# Fitting a minibinder to the loops of inorganic pyrophosphatase

An arginine stood out at this site on inorganic pyrophosphatase from Actinomycetes. It projected from a target loop, where an 89-residue minibinder met it with both acidic and aromatic side chains. All structures here were modeled, so every effect on binding should be read as a prediction rather than a measurement.

Target sequence: MGKPTDPGTTSLALARGFLGRRVRVAVDRPLGSRHPRAGFRYELNYGYLPGVVAPDGDDLDAYLLGVEAPVSEAEGVCVAIVHRLYEDDDKLVVLVGDGDPPGDVRLRELVGFQEGDRPYEIIRADTEP

Starting binder: SNFMETIKMTAKEAIEKAKELLKEKGKPMGIIKRGDYAYIWMINPDDPDDEDFYKNHEPVDPNAPPIKLEEGKVYIIENLDQAKKLLKQ

Structure prediction before any mutation:
């Protein structure tokens, strides 16, 4: 029997387990599509990790980088977490291909279409020795 | 707004900065405490995503007792009377 998310497990705790790992993302908001309520266009492919249930009961969401056309799915490496400070609803950042991950300034530009001015932190696996 | 996202402030500093921005911009401010730091942002009521803050969070009651910021709770201040309730962090 699979385990549901434990009481007290946060979205961040779940998301941290994916940093540096290869994951598959199913895209339900393809690049260029509109958000059904807010009306903004998705400037990245955006989706979720099938079967990875976050504390809100939905699958864990992810931004896809490195894909410049709309797709229905992709695989890549989780290179960062968008850790929303105002809710328990973190997003993975998944890089498709072997390019260099963006730095924090560029990443904020890339996700700004959805994140706006609301407070979040970018969390990485990398730490200097 | 990028500048505001990256500044780590104590709760006291964040409340004072939010009061300054309230006076300067005349727009509501969100405040949240995470650990030893607090973060602020300007709420744009014309943005549907920002309007969602009002669905899930009530503005600070200017007649309530003074409030100590609770970890992870969103506070909305729309004027200085509300801001005065967020004292002594």
């Amino acid at each position: 029997m699979g385990k549901p998310t434990d009481p007290g497990t946060t979205s961040l705790a779940l998301a941290r387990g994916f940093l540096g790992r290869r994951v598959r993302v199913a895209v339900d908001r393809p690049l260029g599509s509109r958000h059904p309520r807010a009306g903004f266009r998705y400037e990245l492919n955006y989706g979720y990790l099938p079967g990875v249930v976050a504390p809100d009961g939905d699958d864990l969401d992810a931004y896809l980088l490195g894909v410049e056309a709309p797709v229905s799915e992709a695989e890549g490496v989780c290179v960062a977490i968008v850790h929303r400070l105002y809710e328990d609803d973190d997003k993975l950042v998944v890089l498709v291909g072997d390019g260099d991950p963006p730095g924090d300034v560029r990443l904020r530009e890339l996700v700004g279409f959805q994140e706006g001015d609301r407070p979040y932190e970018i969390i990485r696996a990398d730490t200097e020795p | 707004s990028n500048f505001m996202e990256t500044i780590k402030m104590t709760a006291k500093e964040a409340i004072e900065k939010a009061k300054e921005l309230l006076k300067e911009k005349g727009k509501p401010m969100g405040i949240i405490k995470r650990g030893d730091y607090a973060y602020i942002w300007m709420i744009n009521p014309d943005d549907p995503d920002d309007e969602d803050f009002y669905k899930n969070h009530e503005p600070v009651d200017p007649n309530a007792p003074p409030i100590k910021l609770e970890e992870g709770k969103v506070y909305i201040i729309e004027n200085l009377d509300q801001a005065k309730k967020l004292l002594k962090q």

That arginine, target Arg118, formed salt bridges with binder Asp49 and Asp50 and lay against binder Trp41 and Phe53. Nearby, the binder's first two strands covered target Leu85, Tyr86 and Pro119. Each trial edited the running best, initially the starting binder. In the descriptions that follow, residues belong to the binder unless marked as the target's.

## The first strand and the N-terminus

Trial 1 made Arg34→Ile in the first strand, where the arginine rested on target Leu85 and hydrogen-bonded to its backbone. The variant was predicted to bind more weakly and was dropped. It could not be placed reliably on the target. Isoleucine's side chain cannot donate a hydrogen bond and has less reach, either of which may have mattered.

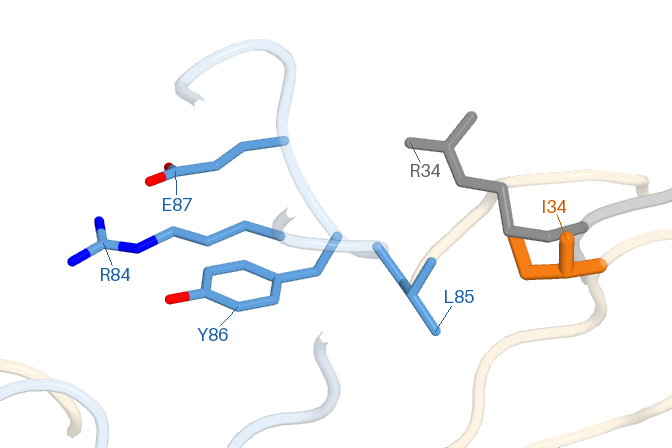
Arg34→Ile near target Arg84, Leu85, Tyr86 and Glu87, with the old side chain in gray, the new one in orange and target residues in blue. Throughout, dashed lines are the polar contacts of just the one model drawn; the discussion ignores those that don't recur across predictions.

Trial 2 tried Ser1→Ile at the N-terminus, which only grazed target Asp117. Predicted binding was about the same, so serine stayed. Ile1 found no lasting partner, while Thr6 gained packing on target Pro119 and Arg34 lost its packing on target Leu85. A chain end was probably too mobile to profit from a hydrophobic group.

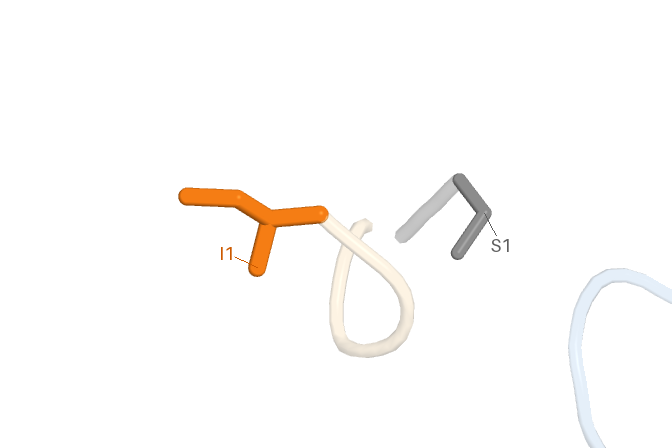
Ser1→Ile, with the old binder laid onto the new pose and no target residue close enough to draw.

## Around the second helix

In trial 3, Asp47→Glu lengthened a loop residue that brushed target Arg118. This design was expected to be an equally good binder and was not kept. Glu47 made no steady contact, suggesting that the original touch contributed little.

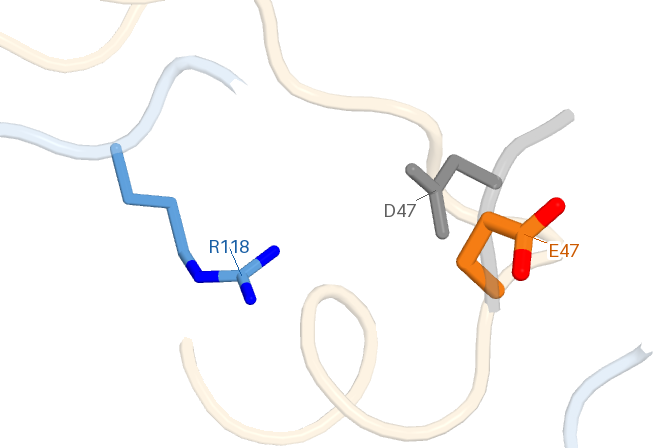
Asp47→Glu beside target Arg118.

Trial 4 introduced Asp52→Gln in the second helix, where the aspartate had marginal contact with target Arg37. The design was predicted to bind more tightly and became the running best. Gln52 lightly touched target Tyr86 and Glu87. Removing a negative charge near that glutamate plausibly mattered more than these faint contacts.

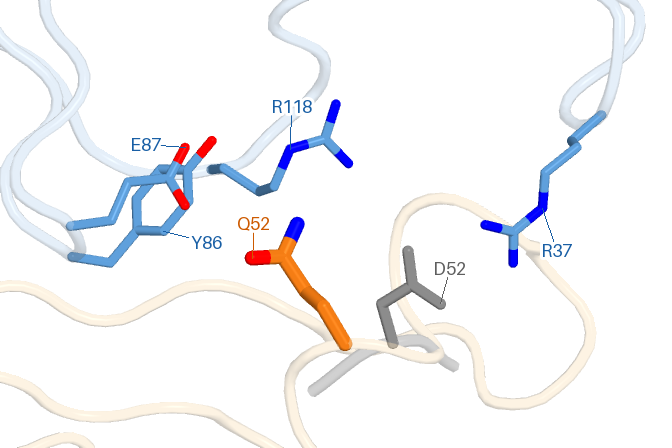
Asp52→Gln among target Arg37, Tyr86, Glu87 and Arg118.

## An outlying loop and the second strand

Trial 5 placed Gly26→Lys in a loop with no stable target contact. Predicted binding hardly changed, and glycine remained. The lysine did not engage the target either, which likely explained the indifference.

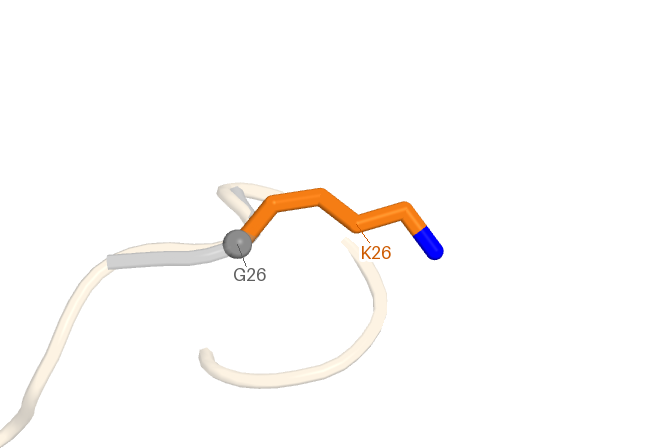
Gly26→Lys, with no target residue near enough to draw.

Trial 6, Tyr37→Asn, altered a second-strand residue that also lacked a regular partner. The variant was expected to bind about as well and was set aside. Asparagine made no lasting contact, so the ring appeared dispensable for this interface.

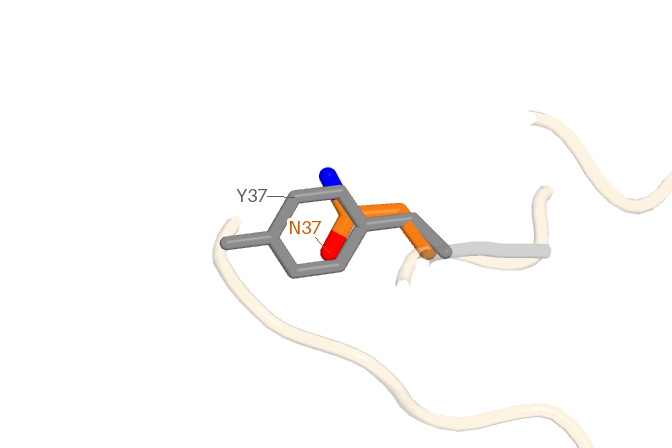
Tyr37→Asn, with no target residue within drawing range.

Further along that strand, trial 7 made Trp41→Ile, replacing a ring that lay against target Arg118 and Pro119. The result was predicted to bind far more weakly, and tryptophan stayed. No dependable binding arrangement emerged. A broad indole can cover both an arginine and a proline, and the smaller, branched isoleucine presumably could not.

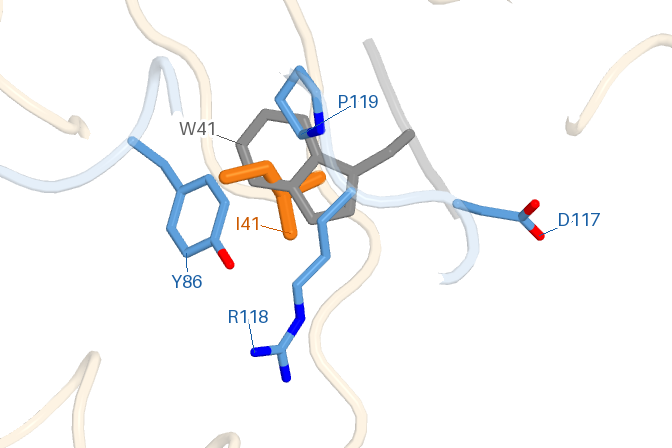
Trp41→Ile with target Tyr86, Asp117, Arg118 and Pro119.

## The face around target Arg118

Trial 8 combined Tyr39→His and Asp49→Met. In the second strand, Tyr39 had contacted target Leu85 and Pro119 and hydrogen-bonded to target Glu121. In the second helix, Asp49 had paired with target Arg118. The combination was expected to be a much stronger binder, and both edits were carried forward.

His39 kept the packing without the hydrogen bond, and Met49 settled against target Ala38 and Phe40. Ile32 gained contact with target Leu85 and Pro119, while Arg34 gave up its hydrogen bond to the target backbone and leaned on target Glu121. Covering a nonpolar patch with methionine may have outweighed the lost salt bridge, but neither edit was tested alone, so the credit could not be divided.

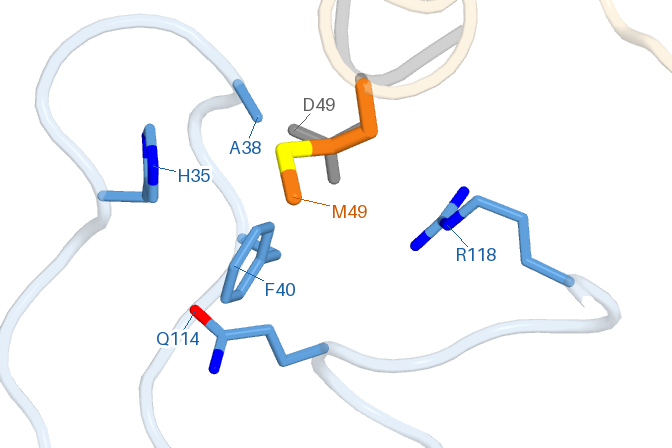
Asp49→Met among target His35, Ala38, Phe40, Gln114 and Arg118.

Trial 9 applied the same substitution next door, Asp50→Met, to another salt-bridge partner of target Arg118. It was predicted to bind much more weakly and was discarded. Met50 held no target residue. Asp47 and Met49 took up contact with the arginine and Asn44 hydrogen-bonded to target Asp117, but Ile32 lost target Pro119 and Arg34 lost its packing and salt bridge with target Glu121. The replacement contacts apparently could not stand in for a well-placed aspartate.

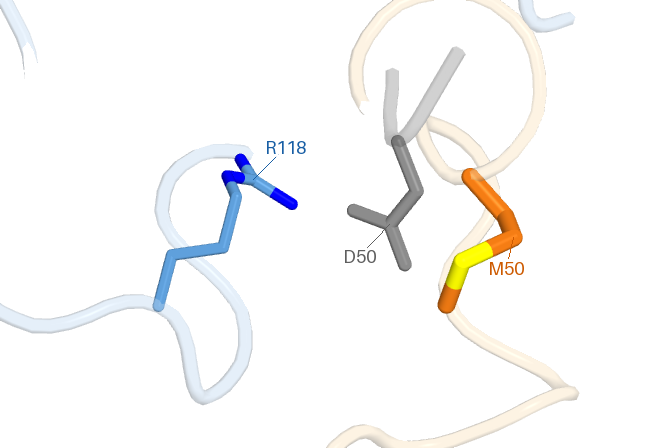
Asp50→Met beside target Arg118.

Trial 10 paired Met49→Tyr with Glu51→Asn. The methionine had covered target Ala38 and Phe40, and the glutamate had formed a salt bridge with target Arg37. A far weaker binder was expected, so neither edit was kept. Tyr49 touched target Phe40 and Arg118, while Asn51 had no steady partner. Arg34 regained its backbone hydrogen bond but left target Glu121, and Ile32 left target Leu85. The rigid ring, the missing charge or both could have been responsible.

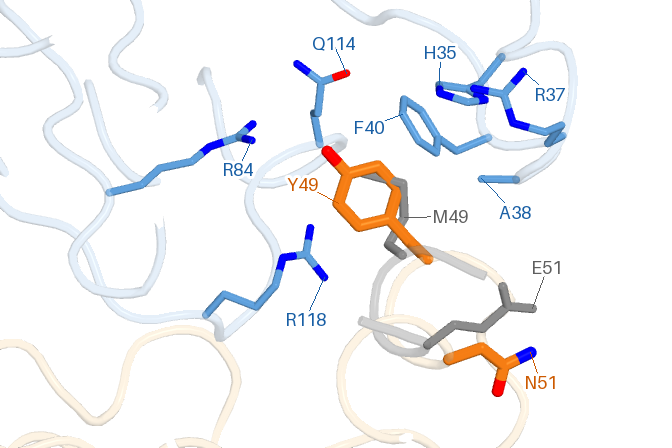
Met49→Tyr and Glu51→Asn, with target residues including Arg37, Ala38, Phe40 and Arg118.

In trial 11, Asp47→Glu returned alongside Phe53→His. Asp47 only skimmed target Arg118, whereas Phe53 sat against both that arginine and target Tyr86. The pair was predicted to bind far more weakly and was dropped. Its position on the target was uncertain. Because Asp47→Glu had been neutral alone, though in an earlier design, suspicion fell on replacing phenylalanine with a smaller, more polar ring.

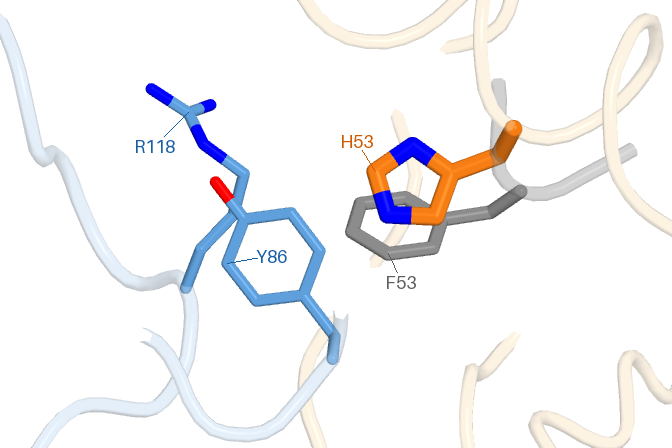
Phe53→His with target Tyr86 and Arg118.

Trial 12 made Gln52→Glu at a residue that by then rested on target Tyr86. The variant was expected to be a much weaker binder, and glutamine remained. Glu52 formed a salt bridge with target Arg37, but Glu51 lost its own bridge to that residue and Phe53 came off target Arg118. Together with trial 4, this suggested that position 52 preferred a neutral amide to an acid, which here seemed merely to take a neighbor's partner.

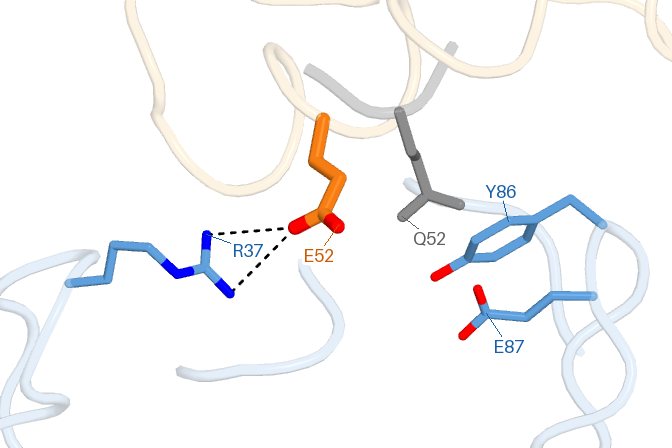
Gln52→Glu near target Arg37, Tyr86 and Glu87.

Trial 13 tested Asp47→Phe at the loop position just within reach of target Arg118. It was predicted to bind far more weakly and was not retained. No trustworthy placement was found, so contacts could not explain the loss. The loop had tolerated glutamate, and perhaps needed a polar or less bulky residue to hold its shape.

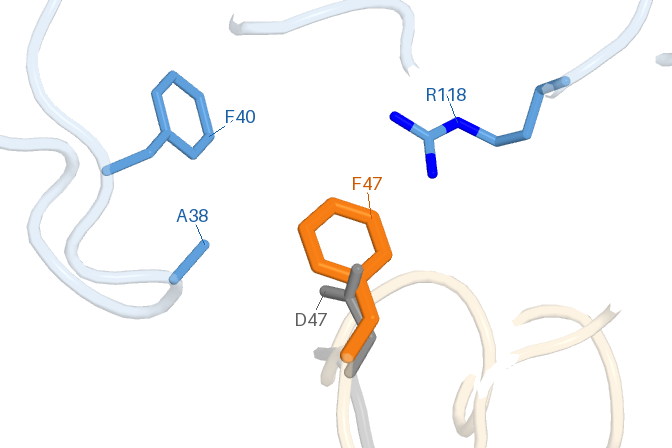
Asp47→Phe, with the variant laid onto the earlier design's pose near target Ala38, Phe40 and Arg118.

With Asp50→Leu, trial 14 revisited the salt bridge to target Arg118. The design was expected to be a far weaker binder and was rejected. Leu50 had no lasting contact, and the binder shifted. As in trial 9, Asp47 and Met49 engaged the arginine while the first strand lost contacts with target Pro119 and Glu121. Leucine branches like aspartate, so shape without charge seemed insufficient.

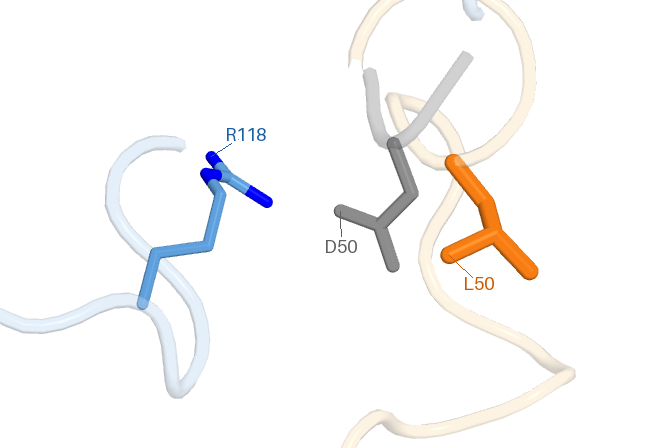
Asp50→Leu beside target Arg118.

Trial 15 used Asp50→Glu, lengthening the acid paired with target Arg118 by one methylene. This variant was predicted to bind much more weakly, leaving aspartate in place. The salt bridge survived, but Arg34 separated from target Glu121 and Gln52 from target Tyr86. Taken together, the edits at position 50 implied that both charge and short reach mattered: a longer acid could keep its partner while disturbing the surrounding fit.

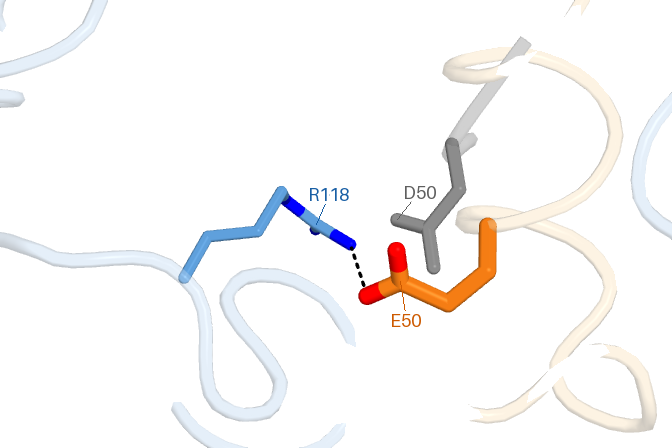
Asp50→Glu beside target Arg118.

## The strand surface and the scaffold beyond it

Trial 16 joined Ile32→Val with His39→Leu, at strand positions that both contacted target Leu85 and Pro119. The result was expected to be a much weaker binder, and both edits were dropped. Each new side chain kept target Pro119 but lost target Leu85. Tyr37 gained a hydrogen bond to target Glu121, while Trp41 lost target Asp117 and Gln52 lost target Tyr86. Poorer coverage of the target leucine was a plausible cause, although the edits were not separated.

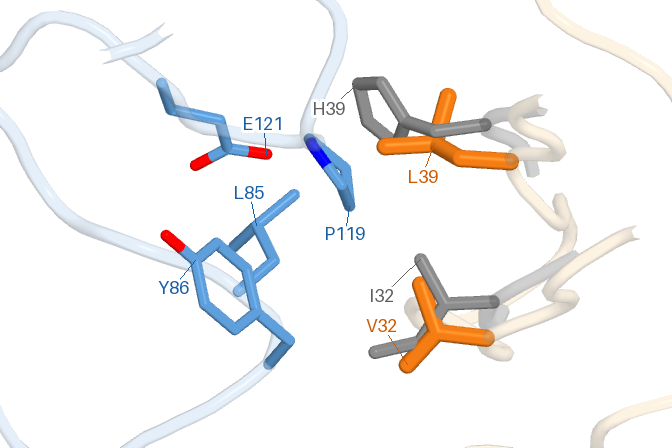
Ile32→Val and His39→Leu with target Leu85, Tyr86, Pro119 and Glu121.

Trial 17 made Ala83→Leu in the third helix, where alanine had no steady target contact. The design was predicted to bind more tightly and became the running best. Leu83 did not engage the target either. Elsewhere, Lys8 replaced Arg34 as the salt-bridge partner of target Glu121, Arg34 recovered its hydrogen bond to the backbone of target Leu85, and Ile32 left target Pro119. Altered packing within the binder may have adjusted the interface, but no direct contact explained the gain.

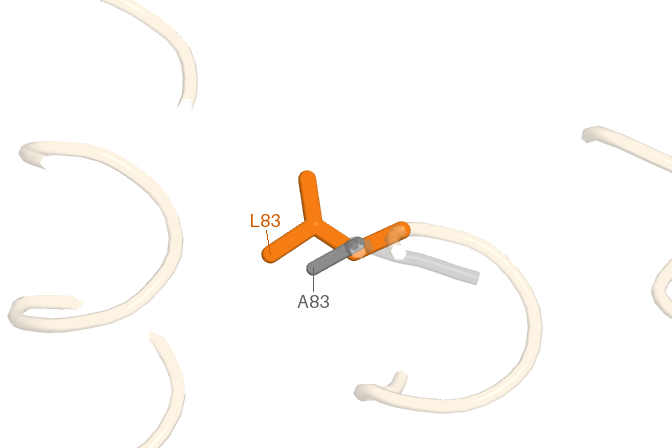
Ala83→Leu, with no target residue close enough to show.

Trial 18 repeated Gly26→Lys on this background, where the glycine still had no target partner. Predicted binding was essentially unchanged, and the edit was left out. The lysine again made no stable contact, probably because the loop lay too far away.

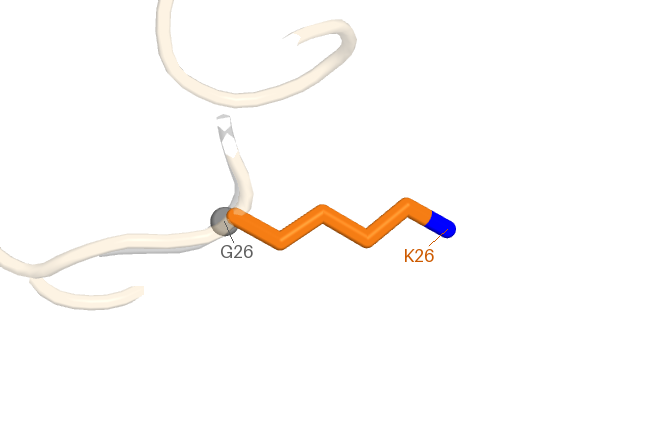
Gly26→Lys, with no target residue near enough to appear.

## What the target wanted from a binder

The overall best was the design from trial 17, carrying Tyr39→His, Asp49→Met, Asp52→Gln and Ala83→Leu. It was predicted to bind far more tightly than the start, with a confidently modeled interface.

Final binder: SNFMETIKMTAKEAIEKAKELLKEKGKPMGIIKRGDYAHIWMINPDDPMDEQFYKNHEPVDPNAPPIKLEEGKVYIIENLDQLKKLLKQ

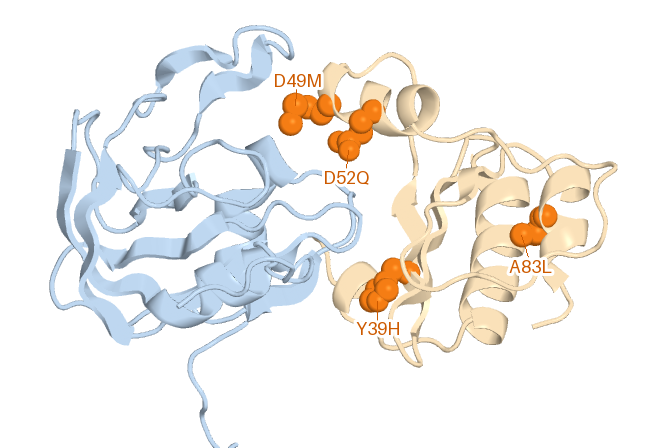
The whole final complex, with the target in pale blue, the binder in pale orange and side chains that differ from the start as orange spheres.

The predictions favored surrounding target Arg118 with a short acid at position 50 and large hydrophobic rings at 41 and 53, which also covered target Pro119 and Tyr86. Along target Leu85 and Tyr86, they favored Ile32, the long hydrogen-bond donor Arg34 and a neutral glutamine at 52. Histidine at 39 and a flexible methionine at 49 were favored as a pair, with the methionine ending up against target His35, Ala38 and Phe40. Leucine at 83 appeared to help indirectly, while the edits at 1, 26 and 37 made little difference.

The models argued against an acid at 52, phenylalanine at 47, isoleucine at 34 or 41, and a longer or nonpolar residue at 50. They also cautioned against judging an edit by its own salt bridge: Glu50 kept one and Glu52 gained one, yet both designs lost contacts elsewhere and were predicted to bind far more weakly.